The target is a toxin of the RelE/ParE family, from a type II toxin-antitoxin system of Actinomycetes. Its binding site combines strand and loop residues, with nonpolar side chains interspersed among charged ones. The binder is an antibody Fv.

Target sequence: MTYRAELSERVLGQLGNFPAEALDALVATMAEVIEYPADPLRTFPTGDPYVRRAEFGGLGLVTYVINDAQQTVTLTDVTWTG

Starting design: VH: QVQLQESGPGLVKPSETLSLTCTVSGFSYTLKGIHWVRQAPGKGLEWLGVITDLGDPYYNTPFTSRLTISVDTSKNQFSLKLSSVTAADTAVYYCARLVTSHDTHWGQGTLVTVSS VL: EIVLTQSPDFQSVTPKEKVTITCRASQSIDKTLHWYQQKPDQSPKLLIKHASTLLSGIPSRFSGSGSGTDFTLTINSLEAEDAATYYCQQSNSDTLTFGQGTKLEIK

In silico complex, binder last:
């Protein structure tokens, strides 16, 4: 069963400053990630087993929280260095 | 297209440090996350660890005390160092990009022999 | 640690026949199991991801099935070029593991 991606209010605010290419890359990455949100072949662990990171667009990093009970992935932080 | 190539000395003495370099060419969005895998002669594949170009390495548990994986992003080079080697460390060593969203990319492998 | 046990270790097979290779995980790994082919003196090549998804460019005679602990790789009509060693690999945990391998030879 595929997880649903959700945006935190922090991330909603951050995305207002992103160029279109960064937004497109983030959407594509999250569409891939939500199929297996803890996949070590695409995502990186943190010190918290429910918090992971994924690189997107070659220049971005997204942090998200996995909630298995609700089947959601909530984006909590994004950065874009380009 | 993405290409990976391992390089380093083919012969290492027991108790010394094995040191390898993986050079990556052909840029890709999903190039990050370079894995190291080895294969002893006539044996199966053994995962050693992974590193991103941000420098966050993750190691297979038996190797945490001996293994260092690092990256030099200015040269698109990834490095592996395995200390205190024995004959059991003789293997073909691969660097690989193991991203299942697309094709994987493996280097051709380099044989390292641990011998007196 | 998640241990993957393949069966058989070795099989000598006739072209055009169906070949079945199994992989058993020591604990449930859902569908996070992948199949690789390695020909002599070559690097491994990914055939199937997430138990059953065939990679682009891989012949349709290859298929995979399973979930949980029991997984199967099937070659429906063996070709001579399919002589190789096959490995399963899991990604259910951050510590990746491979099965011990299954070597296929042509009679």
């Amino acid at each position: 069963m595929t997880y649903r991606a959700e945006l935190s209010e922090r991330v909603l605010g951050q995305l207002g400053n992103f160029p279109a290419e960064a937004l497109d890359a983030l959407v594509a990455t999250m569409a891939e990630v939500i199929e297996y949100p803890a996949d070590p072949l695409r995502t990186f662990p943190t010190g918290d087993p429910y918090v992971r990171r994924a690189e997107f667009g070659g220049l971005g990093l997204v942090t998200y929280v996995i909630n298995d009970a609700q089947q959601t992935v909530t984006l909590t932080d994004v950065t874009w260095t380009g | 297209q993405v290409q990976l190539q391992e390089s380093g000395p083919g012969l290492v003495k027991p108790s010394e440090t094995l040191s390898l370099t993986c050079t990556v060419s052909g840029f890709s969005y999903t190039l990050k996350g370079i894995h190291w895998v080895r294969q002893a002669p006539g044996k199966g594949l053994e995962w050693l660890g992974v590193i991103t170009d941000l420098g966050d390495p993750y190691y297979n548990t038996p190797f945490t005390s001996r293994l260092t994986i690092s990256v030099d992003t200015s040269k698109n080079q990834f490095s592996l160092k395995l200390s205190s080697v024995t004959a059991a460390d003789t293997a073909v060593y691969y660097c690989a990009r193991l991203v299942t969203s697309h094709d994987t990319h493996w280097g051709q492998g380099t044989l390292v022999t641990v011998s007196s | 640690e998640i241990v993957l046990t393949q069966s058989p270790d070795f099989q000598s097979v006739t072209p055009k026949e169906k070949v079945t290779i199994t992989c058993r995980a020591s604990q449930s790994i859902d569908k996070t199991l992948h199949w690789y082919q390695q020909k002599p003196d070559q690097s491994p090549k990914l055939l199937i991801k997430h138990a059953s998804t065939l990679l682009s460019g891989i012949p349709s005679r290859f298929s995979g099935s399973g979930s949980g602990t029991d997984f199967t790789l099937t070659i429906n009509s063996l070709e001579a070029e399919d002589a190789a060693t096959y490995y399963c690999q899991q990604s259910n945990s951050d510590t990746l593991t491979f099965g011990q391998g299954t070597k296929l030879e042509i009679k």

Numbering is sequential along each chain. Binder residues are marked VH or VL, and unmarked residues belong to the target. All structures are predicted, and every change in binding is computed from them rather than measured.

Round 1 applies VH L31F+V99T to the starting design. VH L31, in CDR-H1, has no consistent contact with the target, and VH V99, in CDR-H3, only grazes L41 and R42. The variant's predicted grip on the target is far tighter than before, and it becomes the working design. VH F31 lies against E55, G60, L61 and T81, while VH T99 hydrogen-bonds to the L41 backbone. The pose shifts, bringing VH Y29 and VH T30 onto G58 and separating VH S101 from E32 and VL L96 from L41. Both the larger ring and the new hydroxyl plausibly help, but this round cannot apportion the gain.

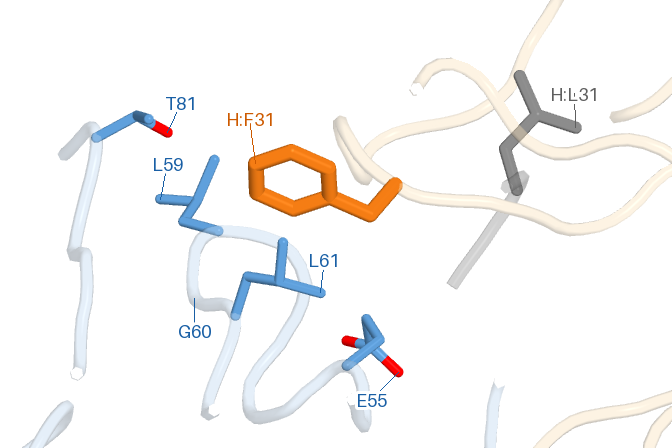
VH L31F near E55, G60, L61 and T81, with the old binder superposed on the new pose, the old side chain in gray, the new in orange and target residues in blue. These views use one predicted model apiece and draw its polar contacts as dashes; the text follows the consensus of the predictions, so the two can differ.

Round 2 tests VH K32L in CDR-H1, where the lysine makes only marginal contact with F44. Predicted binding after this mutation is reduced, and the lysine stays. The leucine merely brushes R42, F44 and E55. VH T100 gains a hydrogen bond to D39, but VH T30 loses its backbone bond with G58 and VH S101 leaves R42. These indirect losses may outweigh the gain.

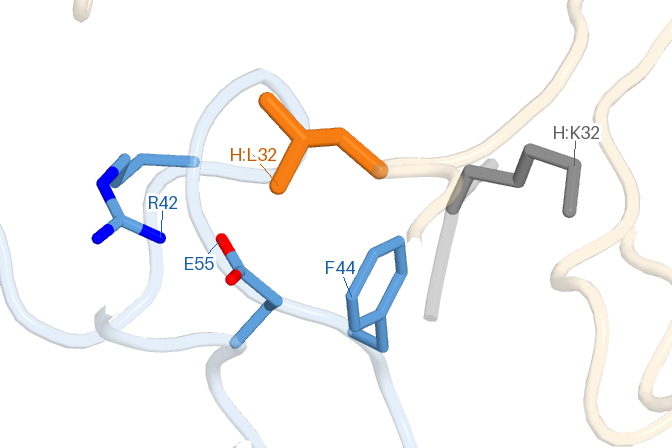
VH K32L, shown with R42, F44 and E55.

Round 3 introduces VL S91A in CDR-L3. The serine hydrogen-bonds to D39 and rests against P40 and L41. If this mutation is built in, the target is expected to find the binder a looser partner, so it is not kept. Alanine preserves both packing contacts but cannot bond to D39, which suggests that the hydroxyl contributes by pairing with that carboxylate.

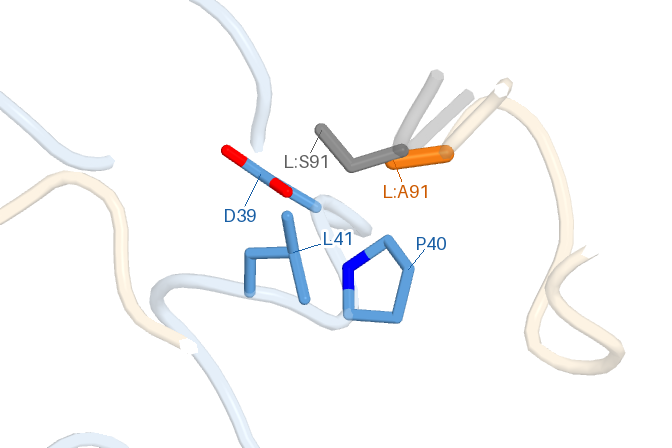
VL S91A, shown with D39, P40 and L41.

Round 4 makes VH G33A at a CDR-H1 glycine that scarcely reaches F44. With alanine in place, the binder appears to match the working design in modelled binding, and the glycine is retained. The added methyl group does settle against F44, but so small a contact apparently brings no net benefit.

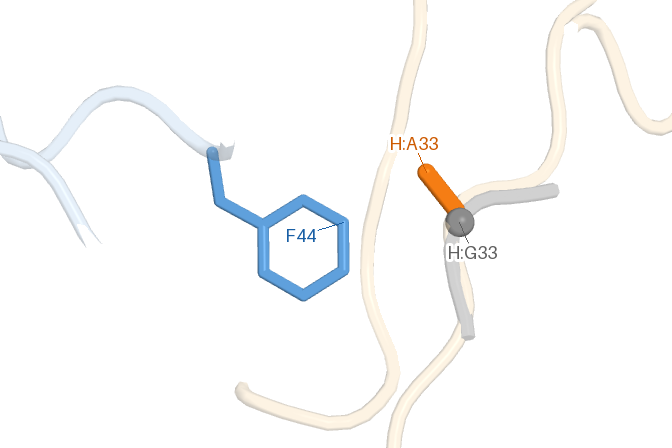
VH G33A beside F44.

Round 5 examines VL N92Y, replacing a CDR-L3 asparagine that has no stable contact with the target. According to the prediction, the binder is no better or worse at holding the target, and the working design is unchanged. The tyrosine finds no steady partner either, which probably explains why its extra bulk matters little.

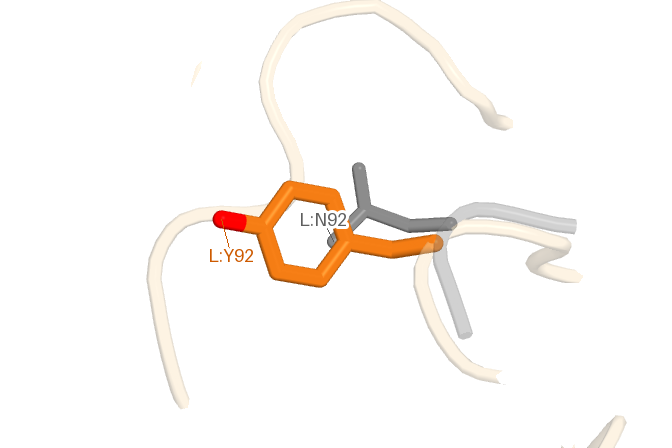
VL N92Y, with no target residue close enough to be drawn.

Round 6 tests VL D94L in CDR-L3. The aspartate lies against P45 and forms a salt bridge with R52. This variant's computed grip is far looser than that of the working design, and it is discarded. The leucine contacts P40 instead, while VH Y58 picks up P45. The likely cost is that a polar interaction is given up for a side chain that can form none of its own.

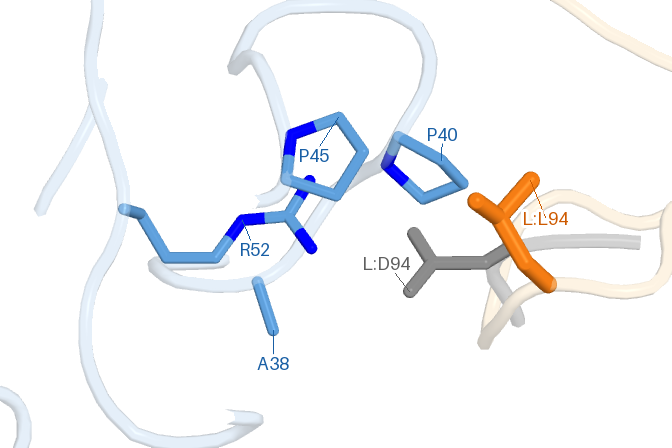
VL D94L, shown with A38, P40, P45 and R52.

Round 7 combines two CDR-L3 mutations, VL S91T+L96F. VL S91 bonds to D39 and touches P40 and L41, and VL L96 touches P40. Predicted binding after the pair is greatly reduced, and neither is carried forward. Both new residues contact P40, and VH Y58 gains P45, but VL T91 engages neither D39 nor L41 despite retaining a hydroxyl. The added bulk may crowd this loop and misplace that hydroxyl, although neither mutation can be blamed individually.

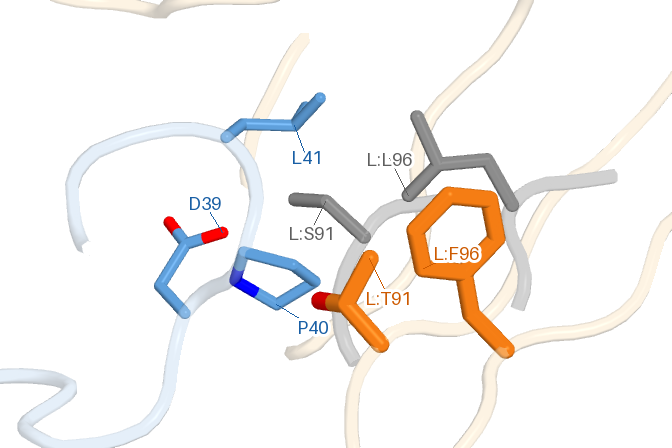
VL S91T+L96F, shown with D39, P40 and L41.

Round 8 introduces VH T30V in CDR-H1, where the threonine shares a backbone-to-backbone hydrogen bond with G58. With this change engineered in, the target is predicted to find an essentially unchanged partner, and the threonine remains. Valine makes the same bond. Because the contact runs through the main chain, it presumably tolerates an exchange between side chains of similar shape.

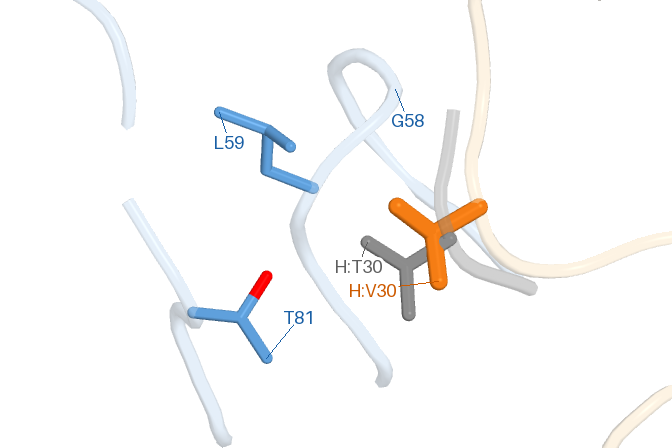
VH T30V, shown with G58, L59 and T81.

Round 9 makes the same exchange in CDR-H2, VH T52V, at a threonine that sits against F44. With valine in place, the binder appears to fall short of the working design in computed binding, and the mutation is dropped. The F44 contact persists, but VH Y29 loses its packing with G58. The hydroxyl may help to position the binder's loops, though the local contacts do not show how.

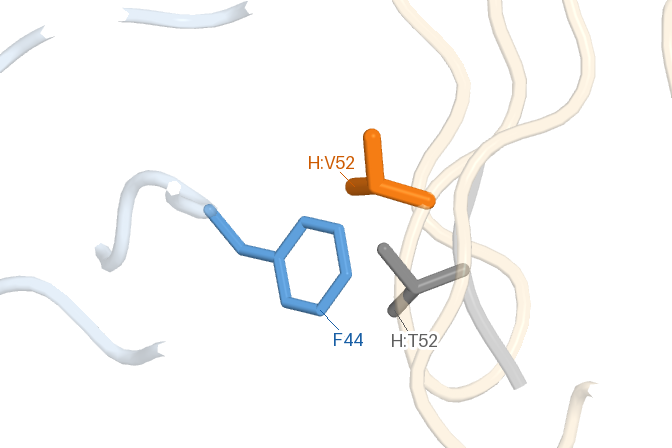
VH T52V beside F44.

Round 10 tests VH L54E in CDR-H2, where the leucine lightly touches R53 and L61. According to the prediction, the mutation makes the binder far worse at holding the target, so the leucine is kept. The glutamate only skims L61 and forms no salt bridge with R53. An unpaired charge beside a nonpolar residue may be costly to desolvate, but such slight contacts do not account for the size of the loss.

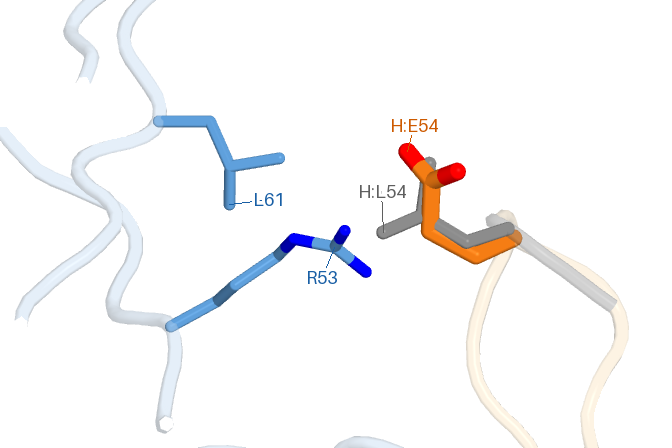
VH L54E, shown with R53 and L61.

Round 11 applies VL D94Y, again replacing the aspartate that touches P45 and pairs with R52. The variant's modelled grip is tighter than before, and it becomes the working design. The tyrosine lies against A38, P49 and R52, shares a main-chain hydrogen bond with A38, and bonds to the P49 backbone. Elsewhere, VH V50 meets P45, and VH D56 gains contact with T46 and a salt bridge with R53. Unlike leucine, tyrosine offers both reach and a polar tip, and the resulting contacts seem to more than repay the lost salt bridge to R52.

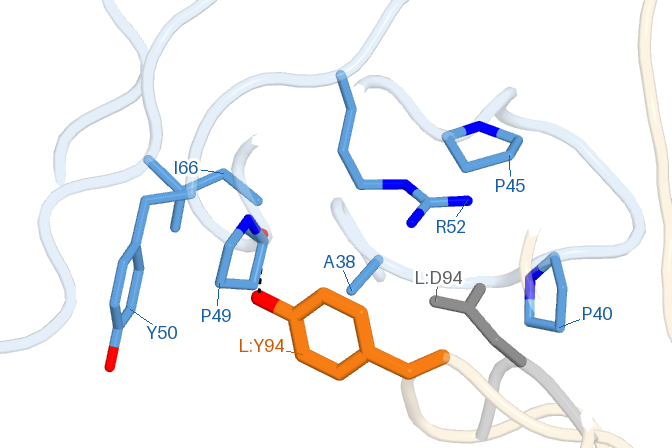
VL D94Y, shown with surrounding residues including A38, P45, P49 and R52.

Round 12 introduces VH T52A, shortening the CDR-H2 threonine that rests on F44. If the binder carries this mutation, the target is expected to find it a far looser partner, and the threonine is retained. Alanine still touches F44, and VH F31 even gains L59, so the contacts alone do not explain the result. Taken with the valine variant, it suggests that both the bulk and the hydroxyl of threonine matter here.

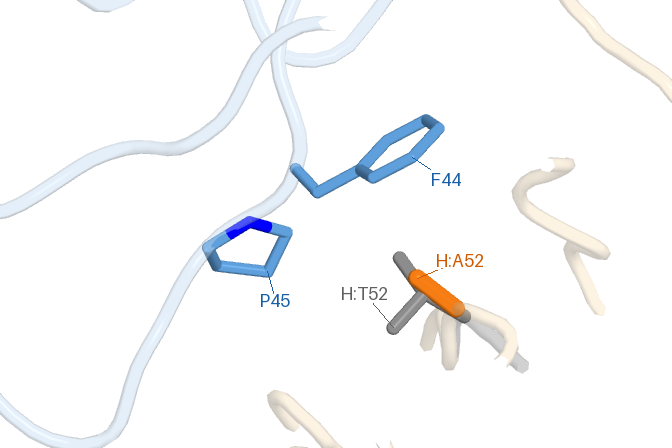
VH T52A, shown with F44 and P45.

Round 13 tests VH Y58A+T99V. VH Y58, in CDR-H2, lies against P45, and VH T99 hydrogen-bonds to the L41 backbone. With both mutations in place, the binder is predicted to underperform the working design by a wide margin, and neither is kept. VH A58 hardly reaches P45, and VH V99, the starting residue, only grazes L41. Losing the ring against proline and losing the hydrogen bond are both plausible causes, and their effects are not separated.

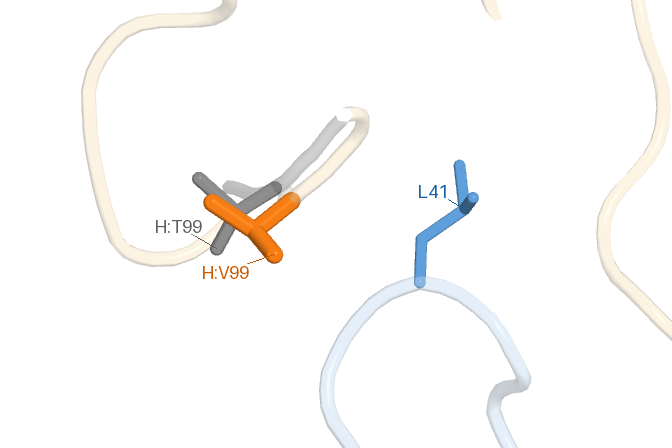
VH T99V beside L41.

Round 14 makes VL Y94R. The tyrosine contacts A38, P49 and R52 and bonds to the backbones of the first two. According to the prediction, arginine makes the binder better at holding the target, and this variant becomes the working design. It keeps the packing and hydrogen bonds with A38 and P49, although it brings a positive charge close to R52. A long, flexible hydrogen-bond donor may suit the P49 backbone well enough to offset that repulsion, but the contacts do not establish why it surpasses tyrosine.

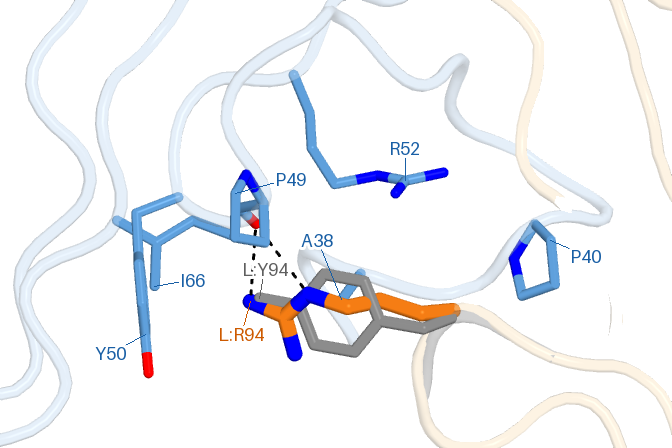
VL Y94R, shown with surrounding residues including A38, P49, Y50 and R52.

Round 15 tests VL R94I, replacing the arginine that lies against and bonds to A38 and P49. Computed binding after this mutation is sharply reduced, and the arginine stays. Isoleucine contacts only P45, and both hydrogen bonds disappear. VL H50 gains Y36, but VH V50, VH L54 and VH D56 lose their packing with P45, R53 and T46, respectively. As with leucine, a branched hydrocarbon seems unable to replace the polar contacts at this position.

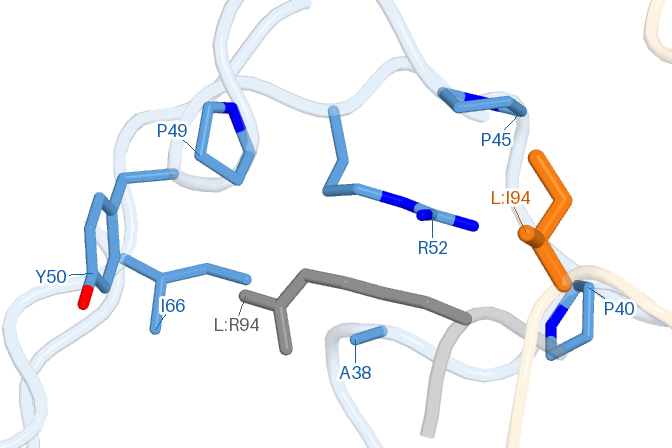
VL R94I, shown with surrounding residues including A38, P45, P49 and R52.

The best design overall is that of round 14, which carries VH L31F+V99T and VL D94R relative to the start. It is predicted to bind far better than the starting design, and its interface is modelled with confidence.

Final design: VH: QVQLQESGPGLVKPSETLSLTCTVSGFSYTFKGIHWVRQAPGKGLEWLGVITDLGDPYYNTPFTSRLTISVDTSKNQFSLKLSSVTAADTAVYYCARLTTSHDTHWGQGTLVTVSS VL: EIVLTQSPDFQSVTPKEKVTITCRASQSIDKTLHWYQQKPDQSPKLLIKHASTLLSGIPSRFSGSGSGTDFTLTINSLEAEDAATYYCQQSNSRTLTFGQGTKLEIK

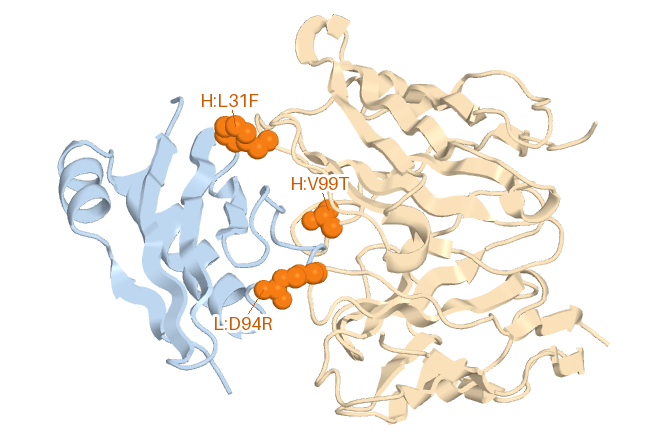
The final complex, with the target in pale blue, the binder in pale orange and side chains that differ from the start as orange spheres.

Against this target, the predictions favor a binder that combines packing with hydrogen bonds to loop backbone, at A38, L41, P49 and G58. At VL position 94 they prefer a long side chain with a hydrogen-bonding tip, arginine ahead of tyrosine and both ahead of aspartate. They also favor an aromatic ring at VH position 31, against E55, G60 and L61, together with threonine at VH position 99, two choices supported only by paired mutations. A small hydroxyl-bearing residue suits VL position 91, where serine bonds to D39, and threonine is the best residue tried at VH position 52, against F44. VH K32 and VH L54 are best retained, as probably is the ring of VH Y58 on P45.

The predictions disfavor branched aliphatic residues at VL position 94, glutamate at VH position 54, removal of the hydroxyl from VL S91 or VH T52, and enlarging VL positions 91 and 96 together. Extra bulk at VH position 33 or VL position 92 is tolerated without evident benefit, as is valine at VH position 30, where the contact belongs to the backbone.